Client: The target is a glyoxalase from an Actinomycetes bacterium: MRLHHVNIAVHPDLLEAEMGFLAGCLGLSRLDPGPELAERARWYEFPDGSQVHLSRTTDPISTRPGHIALDVGDALDEIDQRLVAAGLSPQRQQGREPAVSLVSDPAGHLWELRAPD

The starting binder is this nanobody: QVQLVESGGGLVQAGGSLRLSCAASGSIAFVVEMGWYRQAPGKQREVVATSASPFAINYADSVKGRFTISRDNDKNTVDLQMNNLKPEDTADYYCRANILTEDDVQYDYWGQGTQVTVSS

Predicted structure:
Amino acid sequence: MRLHHVNIAVHPDLLEAEMGFLAGCLGLSRLDPGPELAERARWYEFPDGSQVHLSRTTDPISTRPGHIALDVGDALDEIDQRLVAAGLSPQRQQGREPAVSLVSDPAGHLWELRAPD
Amino acid sequence: QVQLVESGGGLVQAGGSLRLSCAASGSIAFVVEMGWYRQAPGKQREVVATSASPFAINYADSVKGRFTISRDNDKNTVDLQMNNLKPEDTADYYCRANILTEDDVQYDYWGQGTQVTVSS
């Protein structure tokens, strides 16, 4: 059993910023959803084959309960630098072992980025 | 434990301004979202303004252009600048924050409220 995907709801005005977070900051590869979904589907893939799917909502932007935690291997410092360059504010947790950064994505969802155990 | 403390409420004449402030303190790893809600007598609590990121700021239609939310992530504070106040803005104002604690628990927290009264 393994995670297939998570679905993240994003306001249409923030869709491009959220795509930039996934691809540009986290380095995820964009997937081809096939011809029936190409106009609306925005799917991204982690190296292990698990995925993030973006859906759209016009509801007020708010945090959903909970957060996503990623093992980012050795890339934590590089990802933090890309997040800062994208105008986001990753917070490296002091004294934490393994190393952890916490960040809100453009849509307002919390992500935990961590080095391997 | 996490606490939210509001300040800045009071009595003001219509057309005036007030600035509310809310500070979060306690065992905080990350403040995910902060915002302001209000409740007038006999009404349901409603959202006024929220800030989940620099890109994710929302206002109720009734306050757009008059109210401005701002956060200071270093101090874990959120402010609400309220300009051109109207009698309809009279309510108890509550701070809400979605916070991840240092023990990996993520909850919504609420302040006790601060009263804003706008006289005609």
């Amino acid at each position: 059993m393994r995670l297939h995907h998570v679905n993240i709801a994003v306001h249409p005005d923030l869709l491009e910023a959220e795509m930039g977070f996934l691809a540009g900051c986290l380095g995820l590869s964009r997937l081809d959803p096939g011809p029936e979904l190409a106009e609306r589907a925005r799917w991204y893939e982690f190296p292990d084959g698990s995925q993030v799917h973006l859906s759209r909502t016009t509801d007020p932007i708010s945090t959903r309960p909970g957060h996503i935690a990623l093992d980012v291997g050795d890339a934590l410092d590089e990802i933090d630098q890309r997040l800062v360059a994208a105008g986001l504010s990753p917070q490296r947790q002091q004294g934490r072992e393994p190393a952890v950064s916490l960040v809100s994505d453009p849509a307002g969802h919390l992500w935990e980025l961590r080095a391997p155990d | 434990q996490v606490q939210l403390v509001e300040s800045g409420g009071g009595l003001v004449q219509a057309g005036g301004s007030l600035r509310l402030s809310c500070a979060a303190s306690g065992s905080i790893a990350f403040v995910v979202e902060m915002g302001w809600y209000r409740q007038a007598p006999g009404k349901q609590r409603e959202v006024v303004a929220t800030s989940a990121s620099p890109f994710a700021i929302n206002y109720a239609d009734s306050v757009k252009g008059r109210f401005t939310i701002s956060r200071d992530n270093d101090k874990n504070t959120v402010d609400l600048q309220m300009n051109n106040l109207k009698p309809e803005d009279t309510a108890d104002y509550y701070c809400r924050a979605n916070i991840l604690t240092e023990d990996d628990v993520q909850y919504d927290y609420w302040g006790q409220g601060t009263q804003v009264t706008v006289s005609s």

Consultant: Every structure and binding effect discussed here is computed rather than measured.

Client: With F30L, S53Q and N58S, would you call the nanobody a stronger or weaker binder?

Consultant: Much weaker, by prediction. At the start, binder F30 rests against target Q91, L102, V103, S104 and L110. Binder S53 hydrogen-bonds to the backbone of target P106, and binder N58 touches target I61. The variant has no reliable pose, and the mutations' effects cannot be separated.

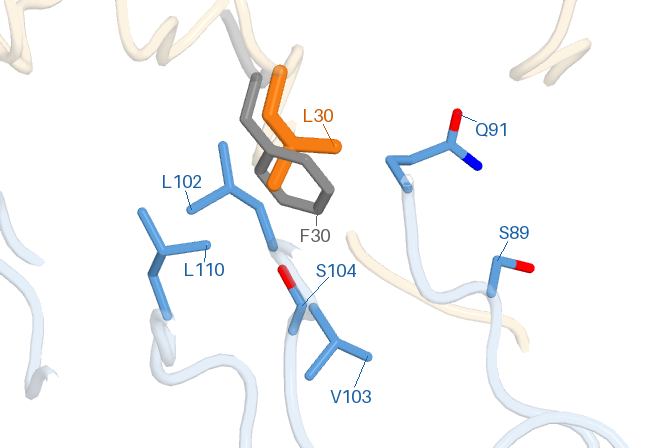
F30L near target Q91, L102 and L110, with the old side chain gray, the new one orange and target residues blue. The close-ups each come from a single predicted structure, whose polar contacts are dashed; only those that persist from model to model count as bonds in the text.

Client: Would swapping the reference, our best design so far, for the F30I, T50V, S53D variant improve our hit?

Consultant: No, a large predicted setback. It replaces the same ring and serine, plus binder T50, which grazes target I61. Isoleucine may fill the ring's space poorly, but there is no dependable pose to check.

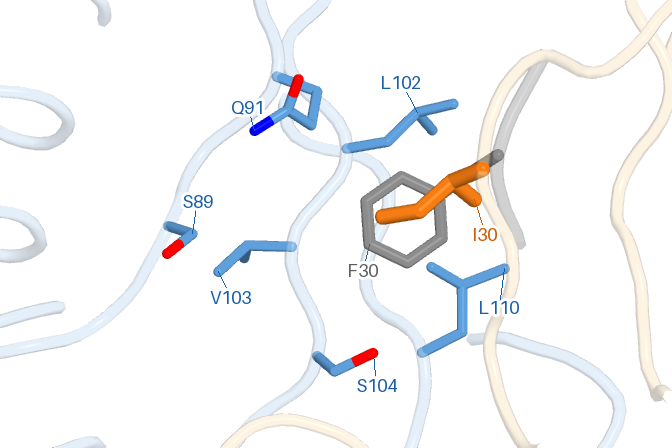
F30I beside target Q91, L102 and L110.

Client: Is N58Y with L100T and Q106L neutral as far as binding goes?

Consultant: No, it's predicted to be detrimental. In the binder's CDR3 loop, L100 lies against target H67, L102 and L110, while Q106 hydrogen-bonds to target H67 and the G66 backbone. Threonine offers less nonpolar surface and leucine's side chain cannot hydrogen-bond. Either could matter, though the new pose is uncertain.

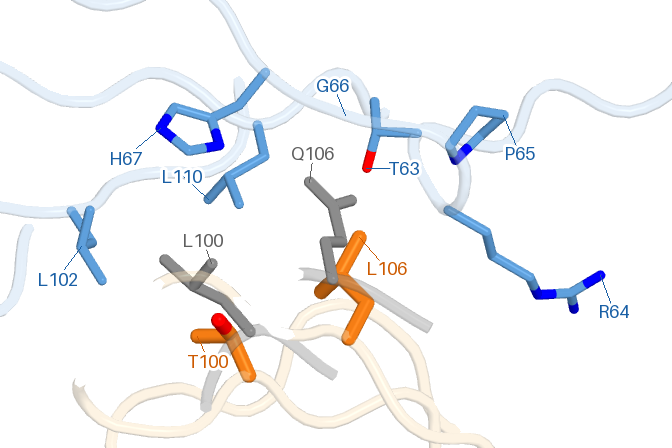
Q106L and L100T near target G66, H67, L102 and L110.

Client: Does D104F make a stronger or weaker binder?

Consultant: Stronger, in the model. Binder D104 puts a negative charge near another, target E112. Phenylalanine instead nestles against target R96, V100, L102 and E112, and the backbone of binder E102 gains a hydrogen bond to target R96. Trading repulsion for packing probably outweighs the contacts lost with target I61 and H67. This becomes the reference.

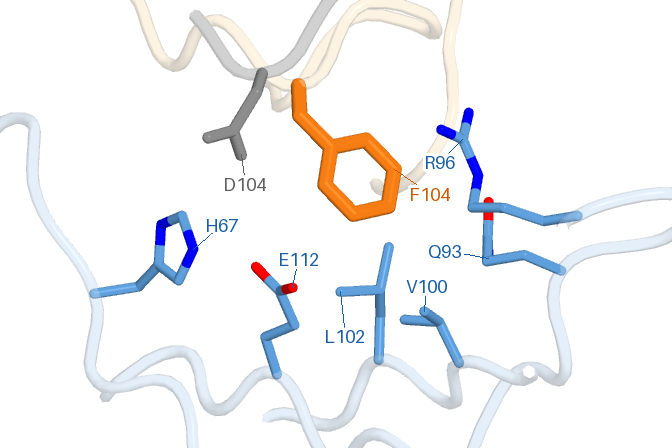
D104F among target R96, V100, L102 and E112.

Client: Would switching to the F30Y, V31I, N58H variant be an improvement?

Consultant: No, it's predicted to be a lateral change, so the reference stays. Binder Y30 keeps most of the ring's packing and adds hydrogen bonds to target S104. Binder position 31 has no lasting contact either way, and histidine at 58 touches target P60 as asparagine does. The contacts don't explain why the added bonds bring no gain.

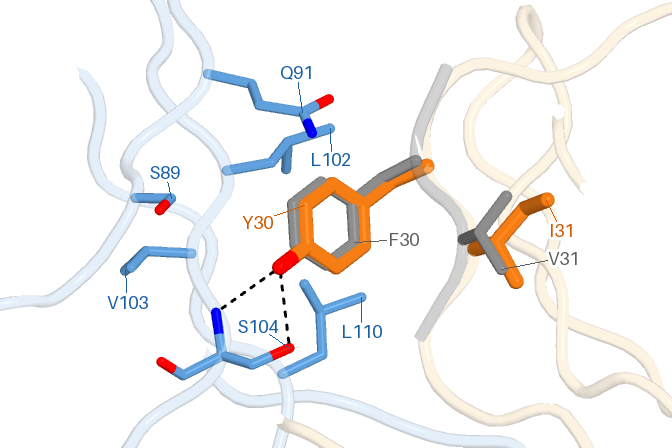
F30Y and V31I with target Q91, L102, S104 and L110.

Client: Is combining A29S, I57K and F104L neutral?

Consultant: No, the prediction is unfavorable. Binder S29 gains a backbone hydrogen bond to target Q93, and binder position 57 stays uninvolved. Leucine at 104 only skims target H67, R96 and E112, so losing the ring's packing is the likeliest cause.

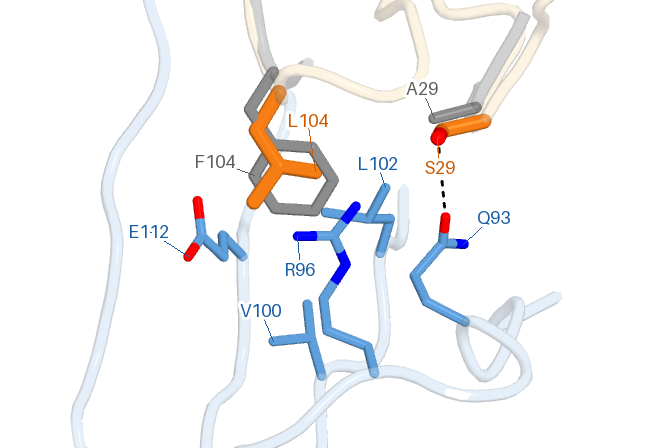
F104L and A29S near target Q93, R96 and E112.

Client: If A52Y is made, is binding stronger or weaker?

Consultant: Far weaker, as modelled. Binder A52, in CDR2, sits against target G108. No trustworthy pose emerges with tyrosine; perhaps the loop, with its present residues, cannot accommodate the ring.

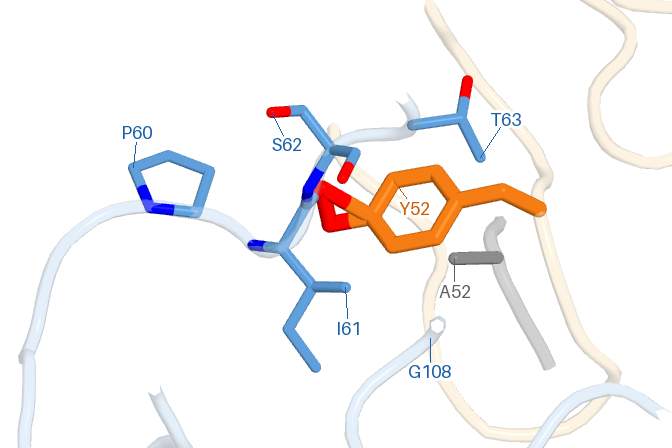
A52Y beside target I61, S62, T63 and G108.

Client: Would the F30L, E33L, F55Y variant improve on the reference?

Consultant: No, a major setback is predicted. Besides replacing binder F30, it removes the glutamate that hydrogen-bonds to target T63 and adds a hydroxyl to the ring lying against target L88 and P106. Without a reliable pose, the blame cannot be divided.

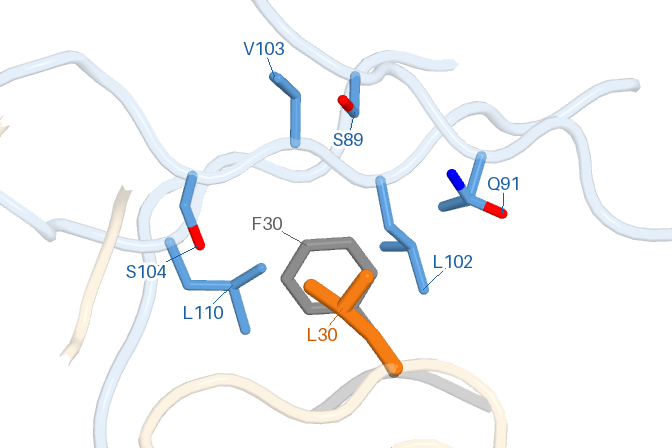
F30L with target Q91, L102, V103 and L110.

Client: Are V32A, A56N and F104L neutral together?

Consultant: No, they're computed to be harmful. Binder V32 packs against target T63 and L110, whereas alanine only brushes the surface. Leucine at 104 retains just target R96. That lost packing seems to outweigh a new hydrogen bond from binder N56 to the target A107 backbone and contact between binder D108 and target P65.

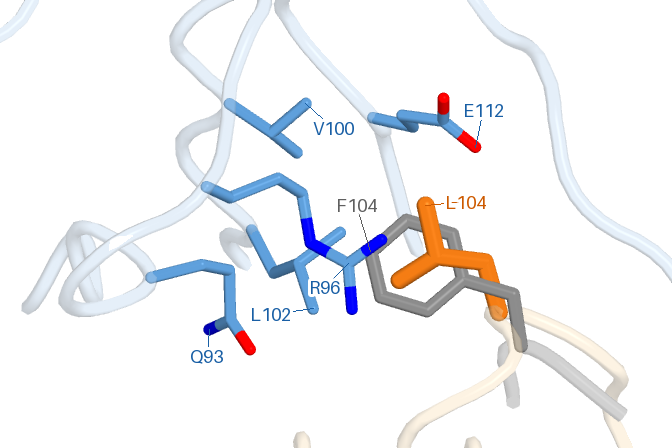
F104L among target R96, V100, L102 and E112.

Client: And F30L alone: stronger or weaker?

Consultant: Much weaker, the prediction says, with no convincing pose. This isolates binder position 30 in CDR1. Leucine is hydrophobic too, so the patch around target L102 and L110 apparently needs the ring's flat shape. This mutation could be enough to explain the earlier setbacks that include it.

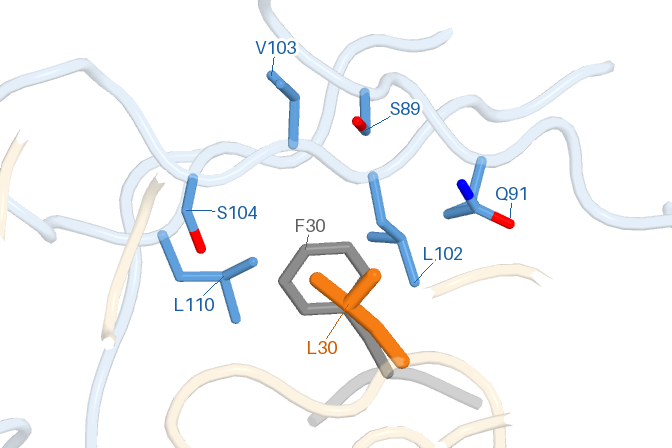
F30L near target L102, V103, S104 and L110.

Client: Would adopting A29S, F30D and D108T improve our hit?

Consultant: No, expect a large setback. Binder A29 and D108 make only glancing contacts, while F30D puts a charge where the ring meets a largely nonpolar patch. That is the probable cause, although the variant cannot be placed with confidence.

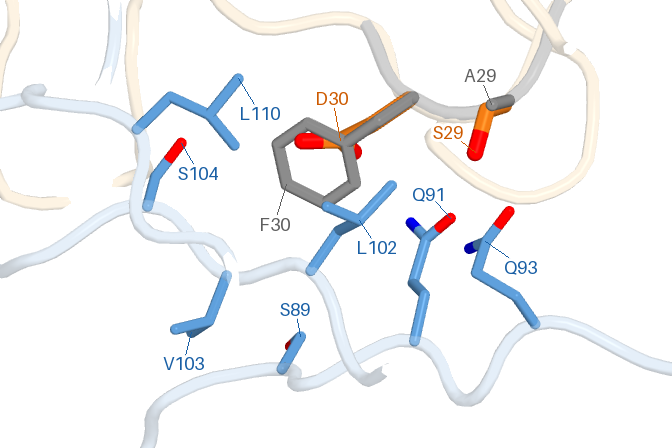
F30D and A29S, laid onto the reference pose, near target Q91, Q93, L102 and L110.

Client: Is the N98I, L100W, F104Y variant neutral?

Consultant: No, it's detrimental in the model. Binder position 98 loses target T63, tryptophan at 100 trades target L102 for H67, and tyrosine at 104 engages only target R96, albeit with a hydrogen bond. Contacts come and go elsewhere too, suggesting a shifted fit that no single mutation can be blamed for.

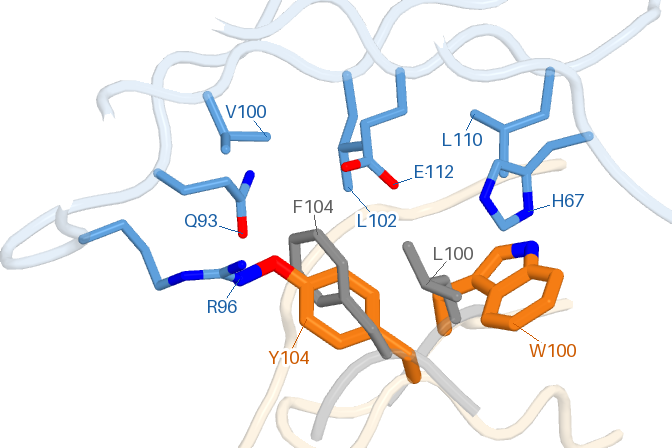
F104Y and L100W with target H67, R96, L102 and L110.

Client: Would you call F30W stronger or weaker?

Consultant: Far weaker, by prediction, and without a settled pose. Being aromatic is evidently not enough: tryptophan's double ring may be too large for the space phenylalanine occupies by target Q91, L102 and L110.

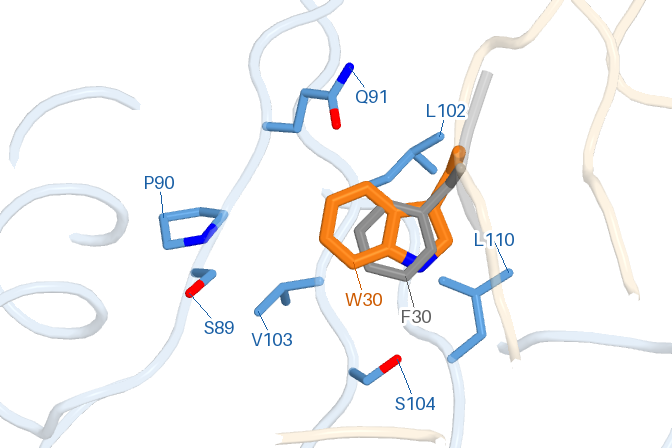
F30W beside target Q91, L102, S104 and L110.

Client: Would trading the reference for the A52Y, S53A, E102R variant help?

Consultant: Yes, a large predicted improvement, and the new reference. Where alanine meets just target G108, binder Y52 spreads over target S62, T63, S104 and G108 and hydrogen-bonds to the target backbone at D105, G108 and H109. Binder position 53 gives up its bond to target P106, while binder R102 keeps the backbone bond to target R96. Since A52Y alone fares badly, the tyrosine seems to need a partner. Neighboring S53A may let the loop settle differently, but E102R could also contribute.

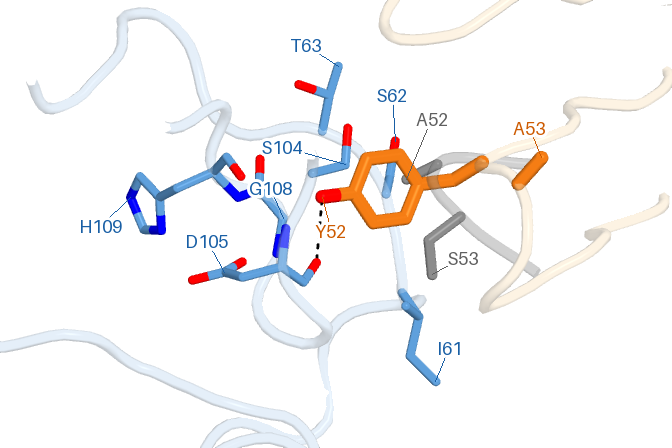
A52Y and S53A among target T63, S104, D105, G108 and H109.

Client: Is N58H neutral for binding?

Consultant: No, it's predicted to be very detrimental. Binder N58 now hydrogen-bonds to the backbone of target I61. Histidine leans on target P60 instead, and binder Y52 loses its contacts with target S62, S104 and D105. The mutation also appears in the earlier neutral variant, so its cost here may come from unsettling Y52.

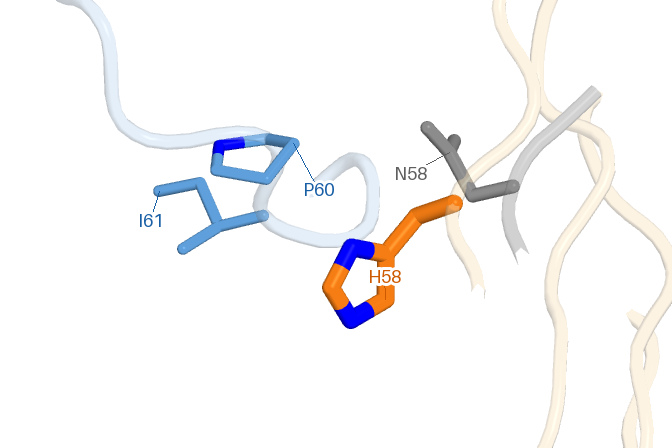
N58H next to target P60 and I61.

Client: Does E33S give a stronger or weaker binder?

Consultant: Much weaker, as computed. Binder E33 hydrogen-bonds to target S62 and the T63 backbone, whereas serine holds no lasting contact, probably because it is too short. Binder V32 and Y52 lose contacts as well, so the glutamate may help position them.

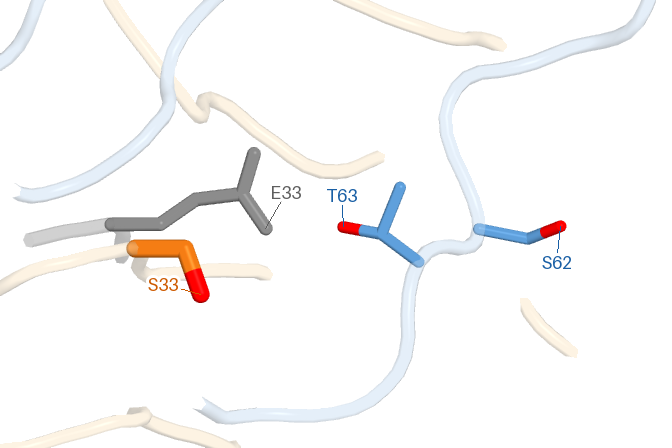
E33S next to target S62 and T63.

Client: Would moving to the F30Y, V31I, Y107G variant improve our hit?

Consultant: Yes, a predicted improvement, and it becomes the reference. Binder Y30 preserves the ring's packing and adds hydrogen bonds to the side chain and backbone of target S104. Binder I31 stays uninvolved, and G107 grazes target P65 where tyrosine has no stable contact. Target T63 gains hydrogen bonds as target S62 loses contacts. F30Y and V31I also belong to the neutral variant, so the difference could lie in Y107G, the absence of N58H or the changed reference.

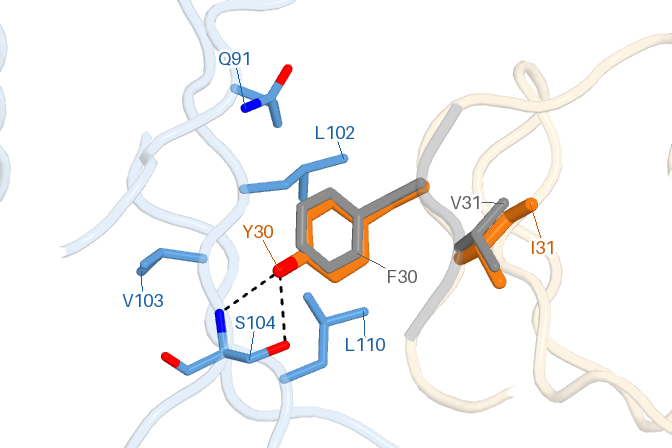
F30Y and V31I near target Q91, L102, V103, S104 and L110.

Client: Which design comes out best overall?

Consultant: That one, predicted to be far better than the start, with a confidently modelled interface. It carries F30Y, V31I, A52Y, S53A, E102R, D104F and Y107G: QVQLVESGGGLVQAGGSLRLSCAASGSIAYIVEMGWYRQAPGKQREVVATSYAPFAINYADSVKGRFTISRDNDKNTVDLQMNNLKPEDTADYYCRANILTRDFVQGDYWGQGTQVTVSS

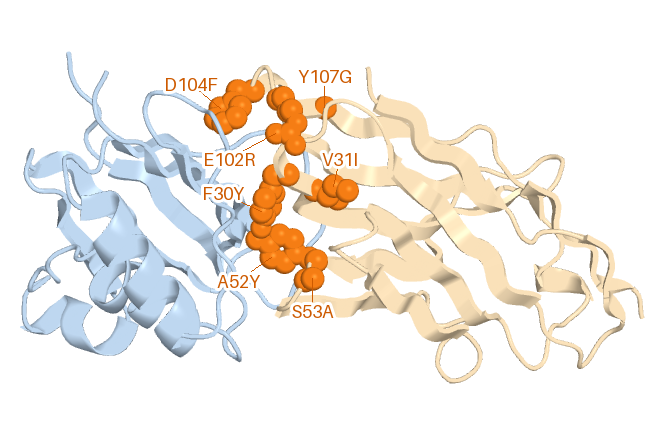
The final complex, with the target pale blue, the binder pale orange and side chains that differ from the start as orange spheres.

Client: What does this target want from a binder?

Consultant: The predictions favor well-fitted aromatic rings in each binding loop. Binder position 30 suits phenylalanine or tyrosine, against target L102 and L110. Binder position 104 suits phenylalanine, by target R96, V100 and E112. Tyrosine at binder 52 reaches the target backbone around G108, but is favored only in the company of S53A and E102R.

Around those rings, the models favor keeping the binder's polar E33 near target T63 and N58 near target P60 and I61. Binder V32, F55 and L100 supply nonpolar packing, and binder N98 and Q106 supply hydrogen bonds, though none of these is tested alone. In the binder, the predictions argue against aliphatic, acidic or oversized residues at 30, aspartate and probably leucine at 104, a short side chain at 33, and histidine at 58 once Y52 is present.